Scientist: The target is a SnoaL-like domain protein from an unclassified Amycolatopsis. Its sequence, possibly just one domain, is: METVAEQFNARINAHDLTGLGRLMSDDHRFVDTGGNVVAGKRACLAAWSEFFVAFPEYRNVVDSVTTEGSRISITGHSICPGHPALEGPARWTAVISADELVAEWHVQQG

Our starting design, an 82-residue minibinder, is: MERSEDFLDLIAEVIRFALHFRAQFISRGIEANVRIFADGDSVTLTIKNGDDELDATVDEDNVREVLEELYEFFERIAERSQ

Co-folded model of the target and the binder:
Amino acid sequence: METVAEQFNARINAHDLTGLGRLMSDDHRFVDTGGNVVAGKRACLAAWSEFFVAFPEYRNVVDSVTTEGSRISITGHSICPGHPALEGPARWTAVISADELVAEWHVQQG
Amino acid sequence: MERSEDFLDLIAEVIRFALHFRAQFISRGIEANVRIFADGDSVTLTIKNGDDELDATVDEDNVREVLEELYEFFERIAERSQ
């Protein structure tokens, strides 16, 4: 059975904005190690929309999944042909709400 | 009419604009730190590149001015980074 974090990642790989929105809490936040923060579900969906337009071949490859309480971490790597700045080892952490929605999506790359 | 002047639609327009340019910078290897806080009734954004910084609080009265500032800020960084 896939975790909600794995479902969220599958929606990223499918470029499925409707599916992503279904899995997000209303106060959803995106955070990465570059200091980028996007707070709010509508803002995050707009960000994914622009990202998918800019990088249509982007996808995340899952190697392992670890769960600790309300946090689910996925280790793997990203692929995006022609865009080496977006490629390489990564860790994605989903913070899960009591309603089993993704409240936060954190990206650690490198 | 609330739907045609919905604050959320305004937020989405500004956010889409800022992140469109961030995506272009990623493609060119140009670093830009973007922070957008759009929860509740406030929308703030901060964009940094080195020592250059743009801070804005967006409302219905200033959205066009913020979009122009964003455009000029990103154009300046893009020209400098060629």

Where does it sit?

Colleague: Its first strand pairs with the target's strand around Val37, and its first helix lies along the target's helix running from Arg42 toward Phe55. All structures and binding effects here are computed from predicted interfaces, not measured.

Scientist: In the binder, Ile15 packs on the target's Ala43, and Ala38 pairs with the backbone of the target's Ala39. Do isoleucine 15 to valine and alanine 38 to glutamine together strengthen binding?

Colleague: Yes, stronger binding is predicted, making this the current lead. Val15 touches the target's Ala43, Ala46 and Ala47, while Gln38 keeps the pairing and hydrogen-bonds to Ala43's backbone. The helix may sit more snugly, but neither substitution can be credited alone.

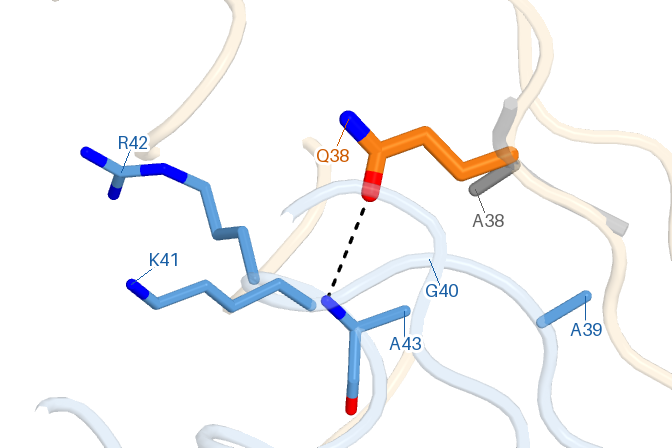
Alanine 38 to glutamine near the target's Ala39 and Ala43, with the old side chain gray, the new one orange and target residues blue. Each close-up shows one of several predicted models, with close polar atoms joined by dashes; a bond that most other predictions lack is treated as absent in the text.

Scientist: The binder's Ile11 has no steady target contact. Does the isoleucine 11 to leucine design bind more tightly than the current lead?

Colleague: Yes, in the prediction, so it is carried forward. Leu11 makes no steady contact either, and packing elsewhere shows gains and losses. The contacts don't explain the improvement.

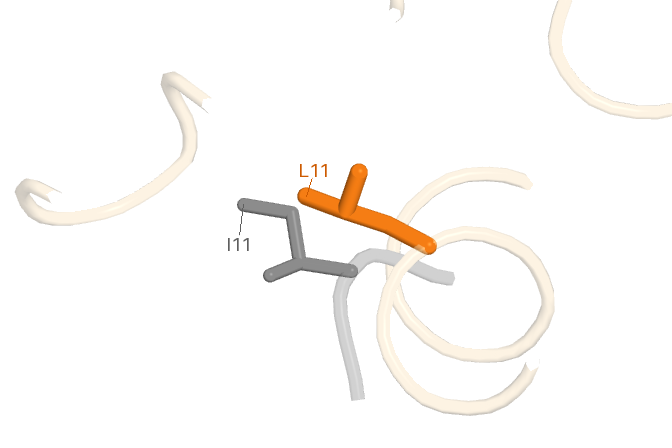
Isoleucine 11 to leucine, overlaid, with no target residue close enough to draw.

Scientist: Our Ser27 now packs on the target's Phe55. Is binding diminished with serine 27 to proline?

Colleague: Yes, greatly, the prediction says. No reliable bound arrangement emerges. Proline lacks a backbone amide hydrogen and probably distorts the helix.

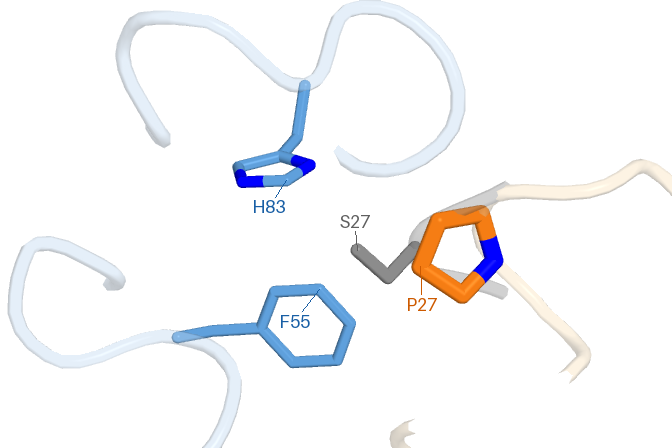
Serine 27 to proline, overlaid near the target's Phe55 and His83.

Scientist: Our Arg22 hydrogen-bonds to the target's Asn36, and Gln38 contacts its Ala39 and Ala43. Say whether arginine 22 to tyrosine with glutamine 38 to histidine hurts or helps.

Colleague: The pair is predicted to hurt badly, leaving the binder's placement uncertain. Rigid rings may not reproduce the hydrogen bonds of flexible side chains, though either substitution could be responsible.

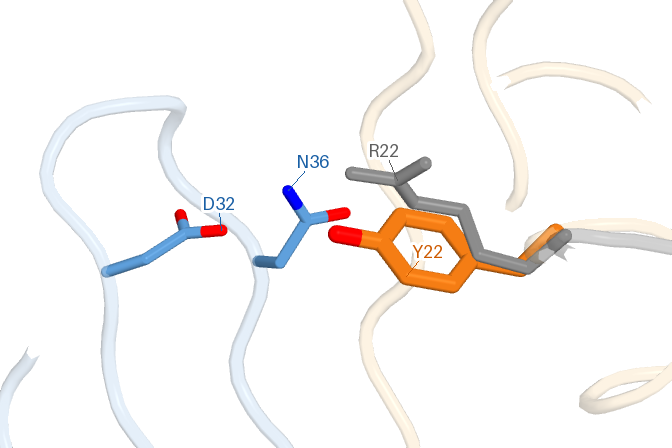
Arginine 22 to tyrosine, overlaid near the target's Asp32 and Asn36.

Scientist: Our His20 packs on and hydrogen-bonds to the target's Glu50. True or false: with histidine 20 to glutamate, the binder no longer binds as well as the current lead.

Colleague: True, it is expected to bind far less well. Glu20 puts a negative charge beside Glu50, likely replacing attraction with repulsion.

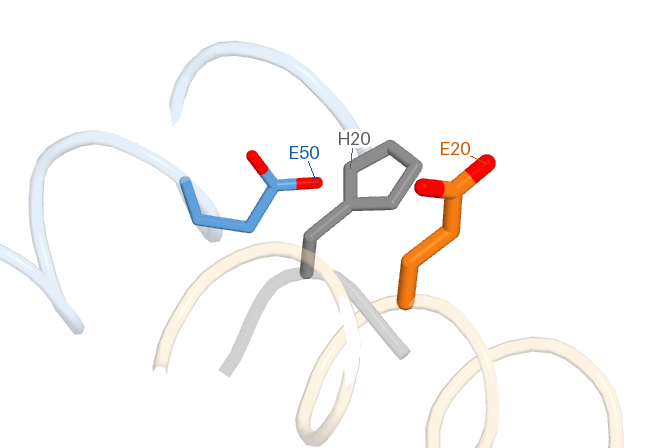
Histidine 20 to glutamate beside the target's Glu50.

Scientist: Ala32, in a binder loop, grazes the target's Asn36. Predict the consequence of alanine 32 to aspartate.

Colleague: Much weaker engagement is predicted, with no dependable docking. A carboxylate may be hard to accommodate here, particularly with the target's Asp32 nearby.

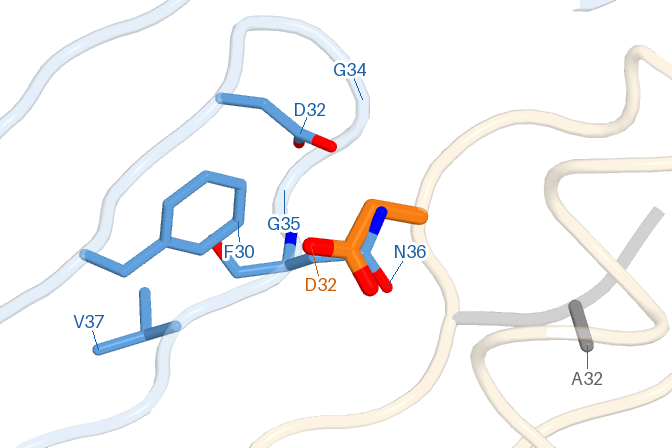
Alanine 32 to aspartate, overlaid near the target's Phe30, Asp32 and Asn36.

Scientist: Our Ala23 lightly brushes the target's Glu50, Ala54 and Phe55. Does alanine 23 to glycine bring stronger binding?

Colleague: No, modelled binding weakens sharply. Gly23 only skims Phe55, and our Ile26 and Ser27 stop packing on that ring. Glycine probably leaves a gap and loosens the helix.

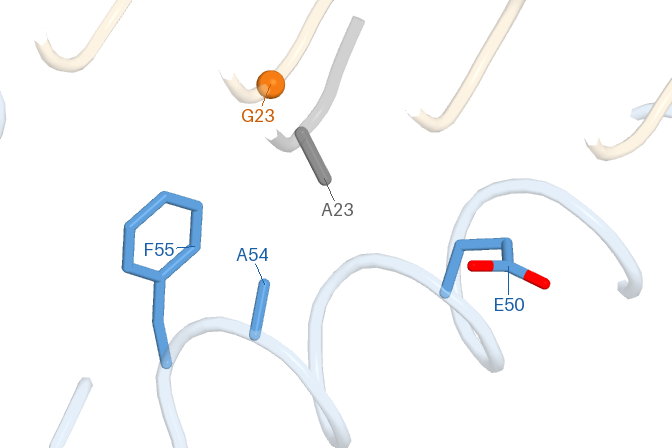
Alanine 23 to glycine facing the target's Glu50, Ala54 and Phe55.

Scientist: Our Ile26 packs on the target's Phe55 and Leu86, and Arg22 bonds to its Asn36. Is binding tighter with arginine 22 to asparagine plus isoleucine 26 to methionine?

Colleague: No, it is computed to be far weaker, and no convincing complex forms. Asparagine may be too short, or methionine may fit poorly; this design can't distinguish them.

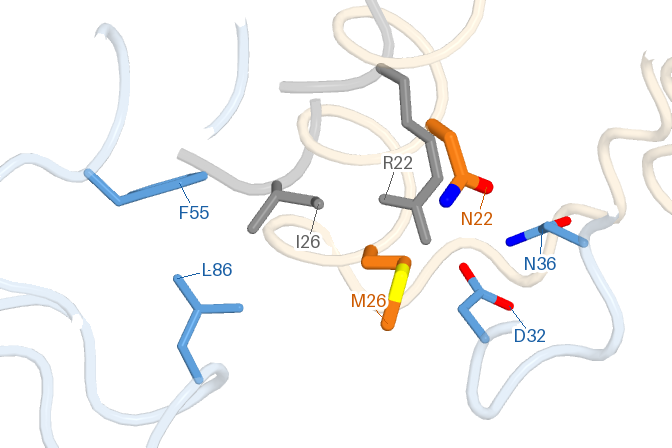
Arginine 22 to asparagine and isoleucine 26 to methionine, with the target's Asp32, Asn36, Phe55 and Leu86.

Scientist: Take that same Ile26, against Phe55 and Leu86. Is binding diminished by isoleucine 26 to valine alone?

Colleague: Yes, predicted binding falls steeply. Val26 holds neither contact steadily, suggesting that one carbon less puts this hydrophobic patch out of reach.

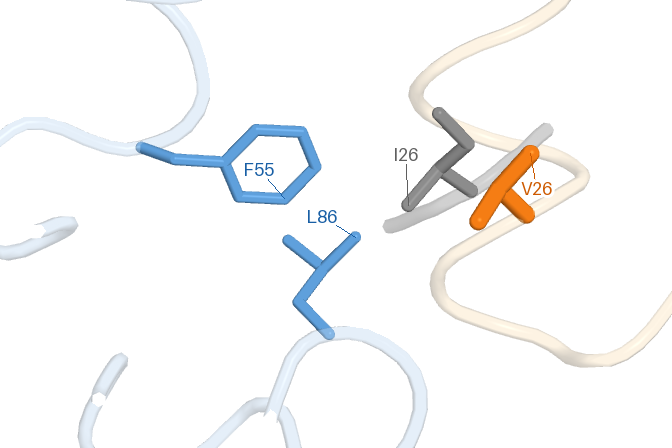
Isoleucine 26 to valine near the target's Phe55 and Leu86.

Scientist: Our Asn33 hydrogen-bonds to the backbone of the target's Gly34 and Gly35. Does asparagine 33 to histidine hurt or help?

Colleague: It is predicted to hurt. His33 makes only glancing contact with those glycines and Asn36. Its ring apparently can't match the amide's hydrogen-bonding geometry.

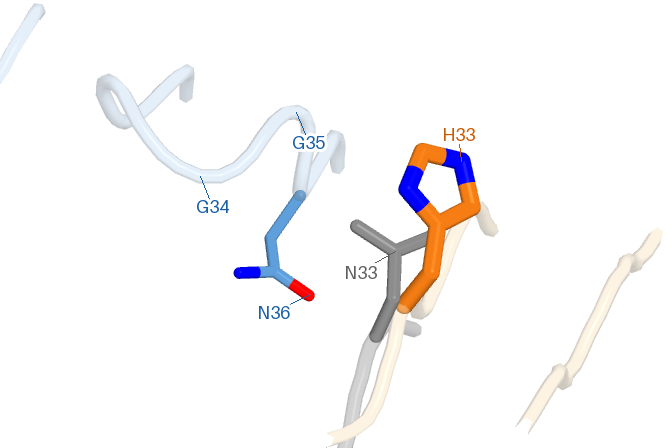
Asparagine 33 to histidine beside the target's Gly34, Gly35 and Asn36.

Scientist: True or false: with asparagine 33 to aspartate, at those same glycines, the binder falls behind the current lead.

Colleague: True, far behind in the prediction, with no trustworthy placement. Aspartate keeps the shape but adds charge and cannot donate hydrogen bonds, so the target's backbone here probably favors a neutral amide.

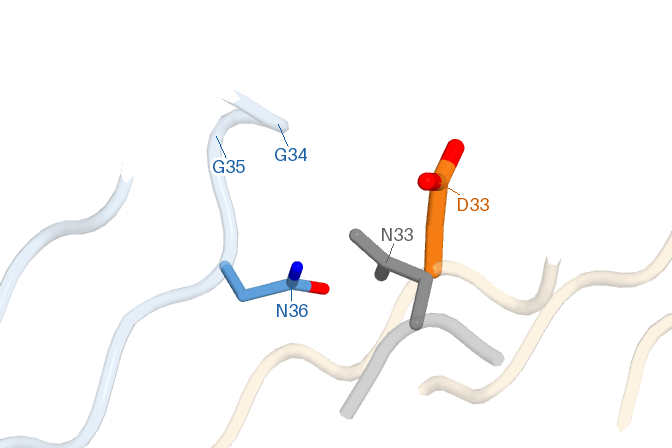
Asparagine 33 to aspartate beside the target's Gly34, Gly35 and Asn36.

Scientist: Back to our Ala23, just brushing the target's Glu50, Ala54 and Phe55. What should alanine 23 to methionine do to engagement?

Colleague: Stronger engagement is predicted, and this becomes the current lead. Met23 packs on all three and on the target's Phe51. Its long nonpolar chain seems to fill space that alanine, and glycine even more, leaves empty.

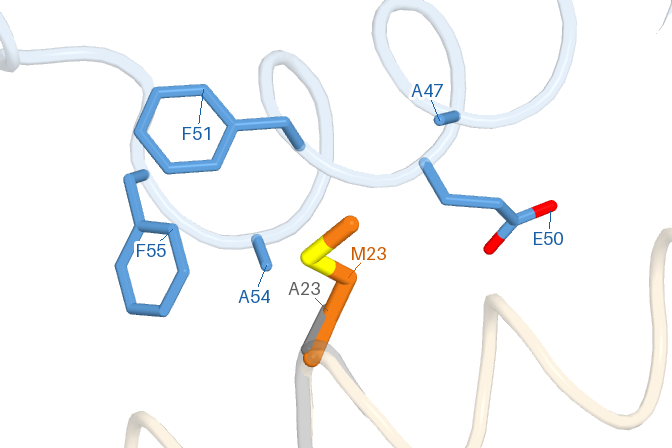
Alanine 23 to methionine among the target's Glu50, Phe51, Ala54 and Phe55.

Scientist: Our Leu8 now lacks steady contact, while Asn33 still bonds to the target's glycines. Do leucine 8 to phenylalanine and asparagine 33 to arginine strengthen binding?

Colleague: No, computed binding weakens greatly. Phe8 hardly reaches the target's Arg42, and Arg33 rests on Gly35 without the hydrogen bonds. Our His20 also loses its bond to Glu50. That fits the other Asn33 substitutions, though Phe8 may share responsibility.

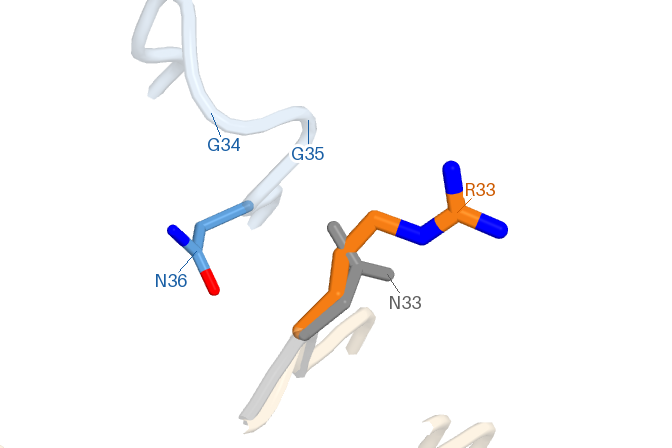
Asparagine 33 to arginine beside the target's Gly34, Gly35 and Asn36.

Scientist: Our Leu19 packs on the target's Ala46 and Ala47. Does the leucine 19 to methionine design bind more tightly?

Colleague: Yes, it is predicted to, and it takes over as the current lead. Met19 packs on Ala47 and Glu50. Further along the helix, our Glu5 and Asp9 gain salt bridges to the target's Arg42, and Leu8 packs on it. An unbranched side chain may let the helix settle better.

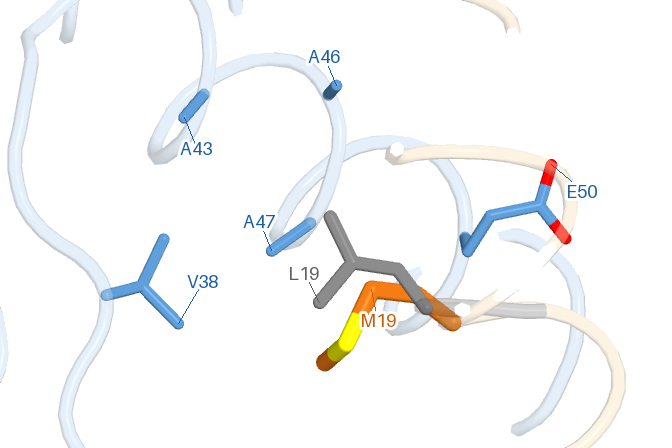
Leucine 19 to methionine near the target's Ala46, Ala47 and Glu50.

Scientist: Our Ala12 just grazes the target's Arg42 and Ala46. Is binding diminished with alanine 12 to lysine?

Colleague: Yes, severely, as modelled. Lys12 finds no steady partner, and the contacts from Glu5, Leu8 and Asp9 to Arg42 vanish. Its positive charge and bulk probably drive that arginine away.

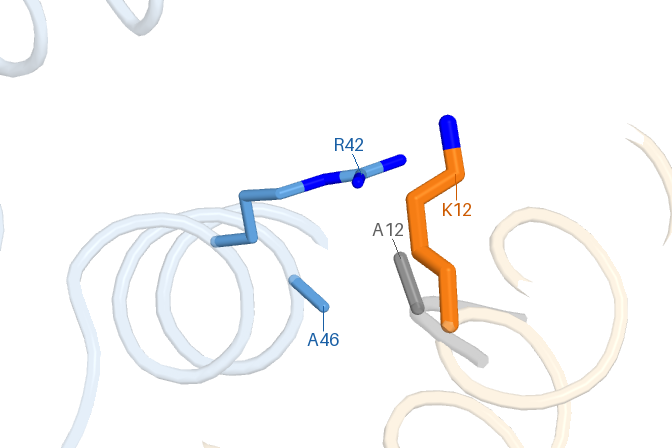
Alanine 12 to lysine near the target's Arg42 and Ala46.

Scientist: Our Val34 packs on the target's Asn36 and uses its backbone to bond with Asn36 and Val37. Does valine 34 to histidine hurt or help?

Colleague: Neither, by prediction, so valine stays. His34 keeps those contacts and adds a hydrogen bond to Asn36, while our Arg22 loses its own. The exchange may cancel out.

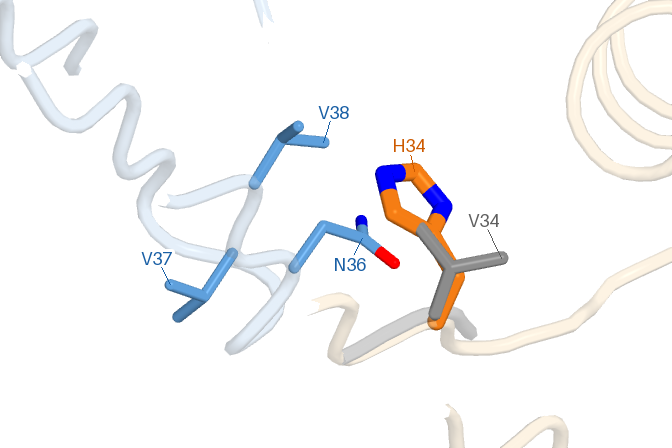
Valine 34 to histidine beside the target's Asn36, Val37 and Val38.

Scientist: Our Phe37 packs on the target's Val37 and Ala39. True or false: phenylalanine 37 to methionine binds less well than the current lead.

Colleague: False, it is expected to bind about as well, and phenylalanine stays. Met37 retains only Ala39, while our Gln38 gains packing on the target's Arg42. The ring seems dispensable.

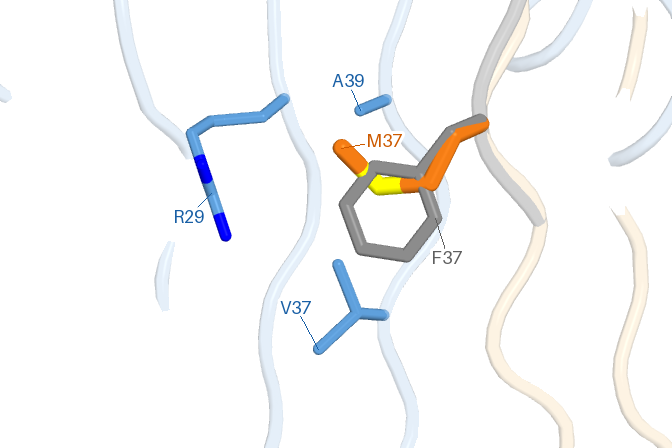
Phenylalanine 37 to methionine near the target's Arg29, Val37 and Ala39.

Scientist: Which design is best overall?

Colleague: The one carrying Leu11, Val15, Met19, Met23 and Gln38, predicted to bind far better than the start. Its sequence is: MERSEDFLDLLAEVVRFAMHFRMQFISRGIEANVRIFQDGDSVTLTIKNGDDELDATVDEDNVREVLEELYEFFERIAERSQ

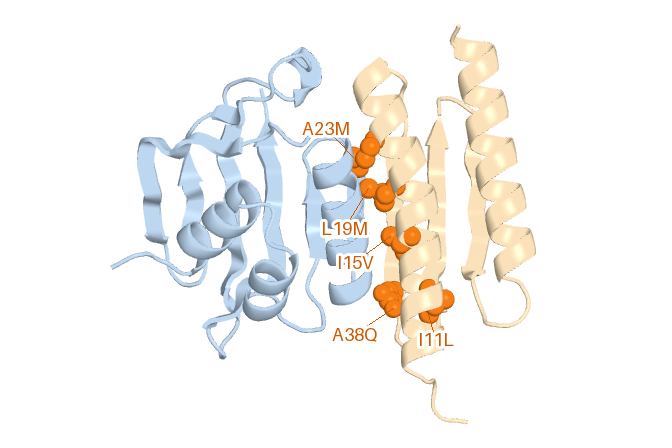
The final complex, with the target pale blue, the binder pale orange and side chains that differ from the start as orange spheres.

Scientist: So what does this target want from a binder?

Colleague: The predictions favor backbone pairing through binder positions 34, 36 and 38, with some side-chain freedom at 34 and 37. On the binder's helix, they favor Val15 and Met19 over the target's alanines, long nonpolar Met23 against its Phe51 and Phe55, and Ile26 reaching Phe55 and Leu86. Charges should complement the target, as Glu5 and Asp9 do at its Arg42 and Arg16 does at its Glu50.

They also favor keeping His20 and Asn33, although neither shows a steady contact in the final complex. Arg22 and Gln38 supply hydrogen bonds, but neither is varied alone. Avoid lysine at binder position 12, acidic residues at 20, 32 or 33, smaller side chains at 23 or 26, and proline at 27.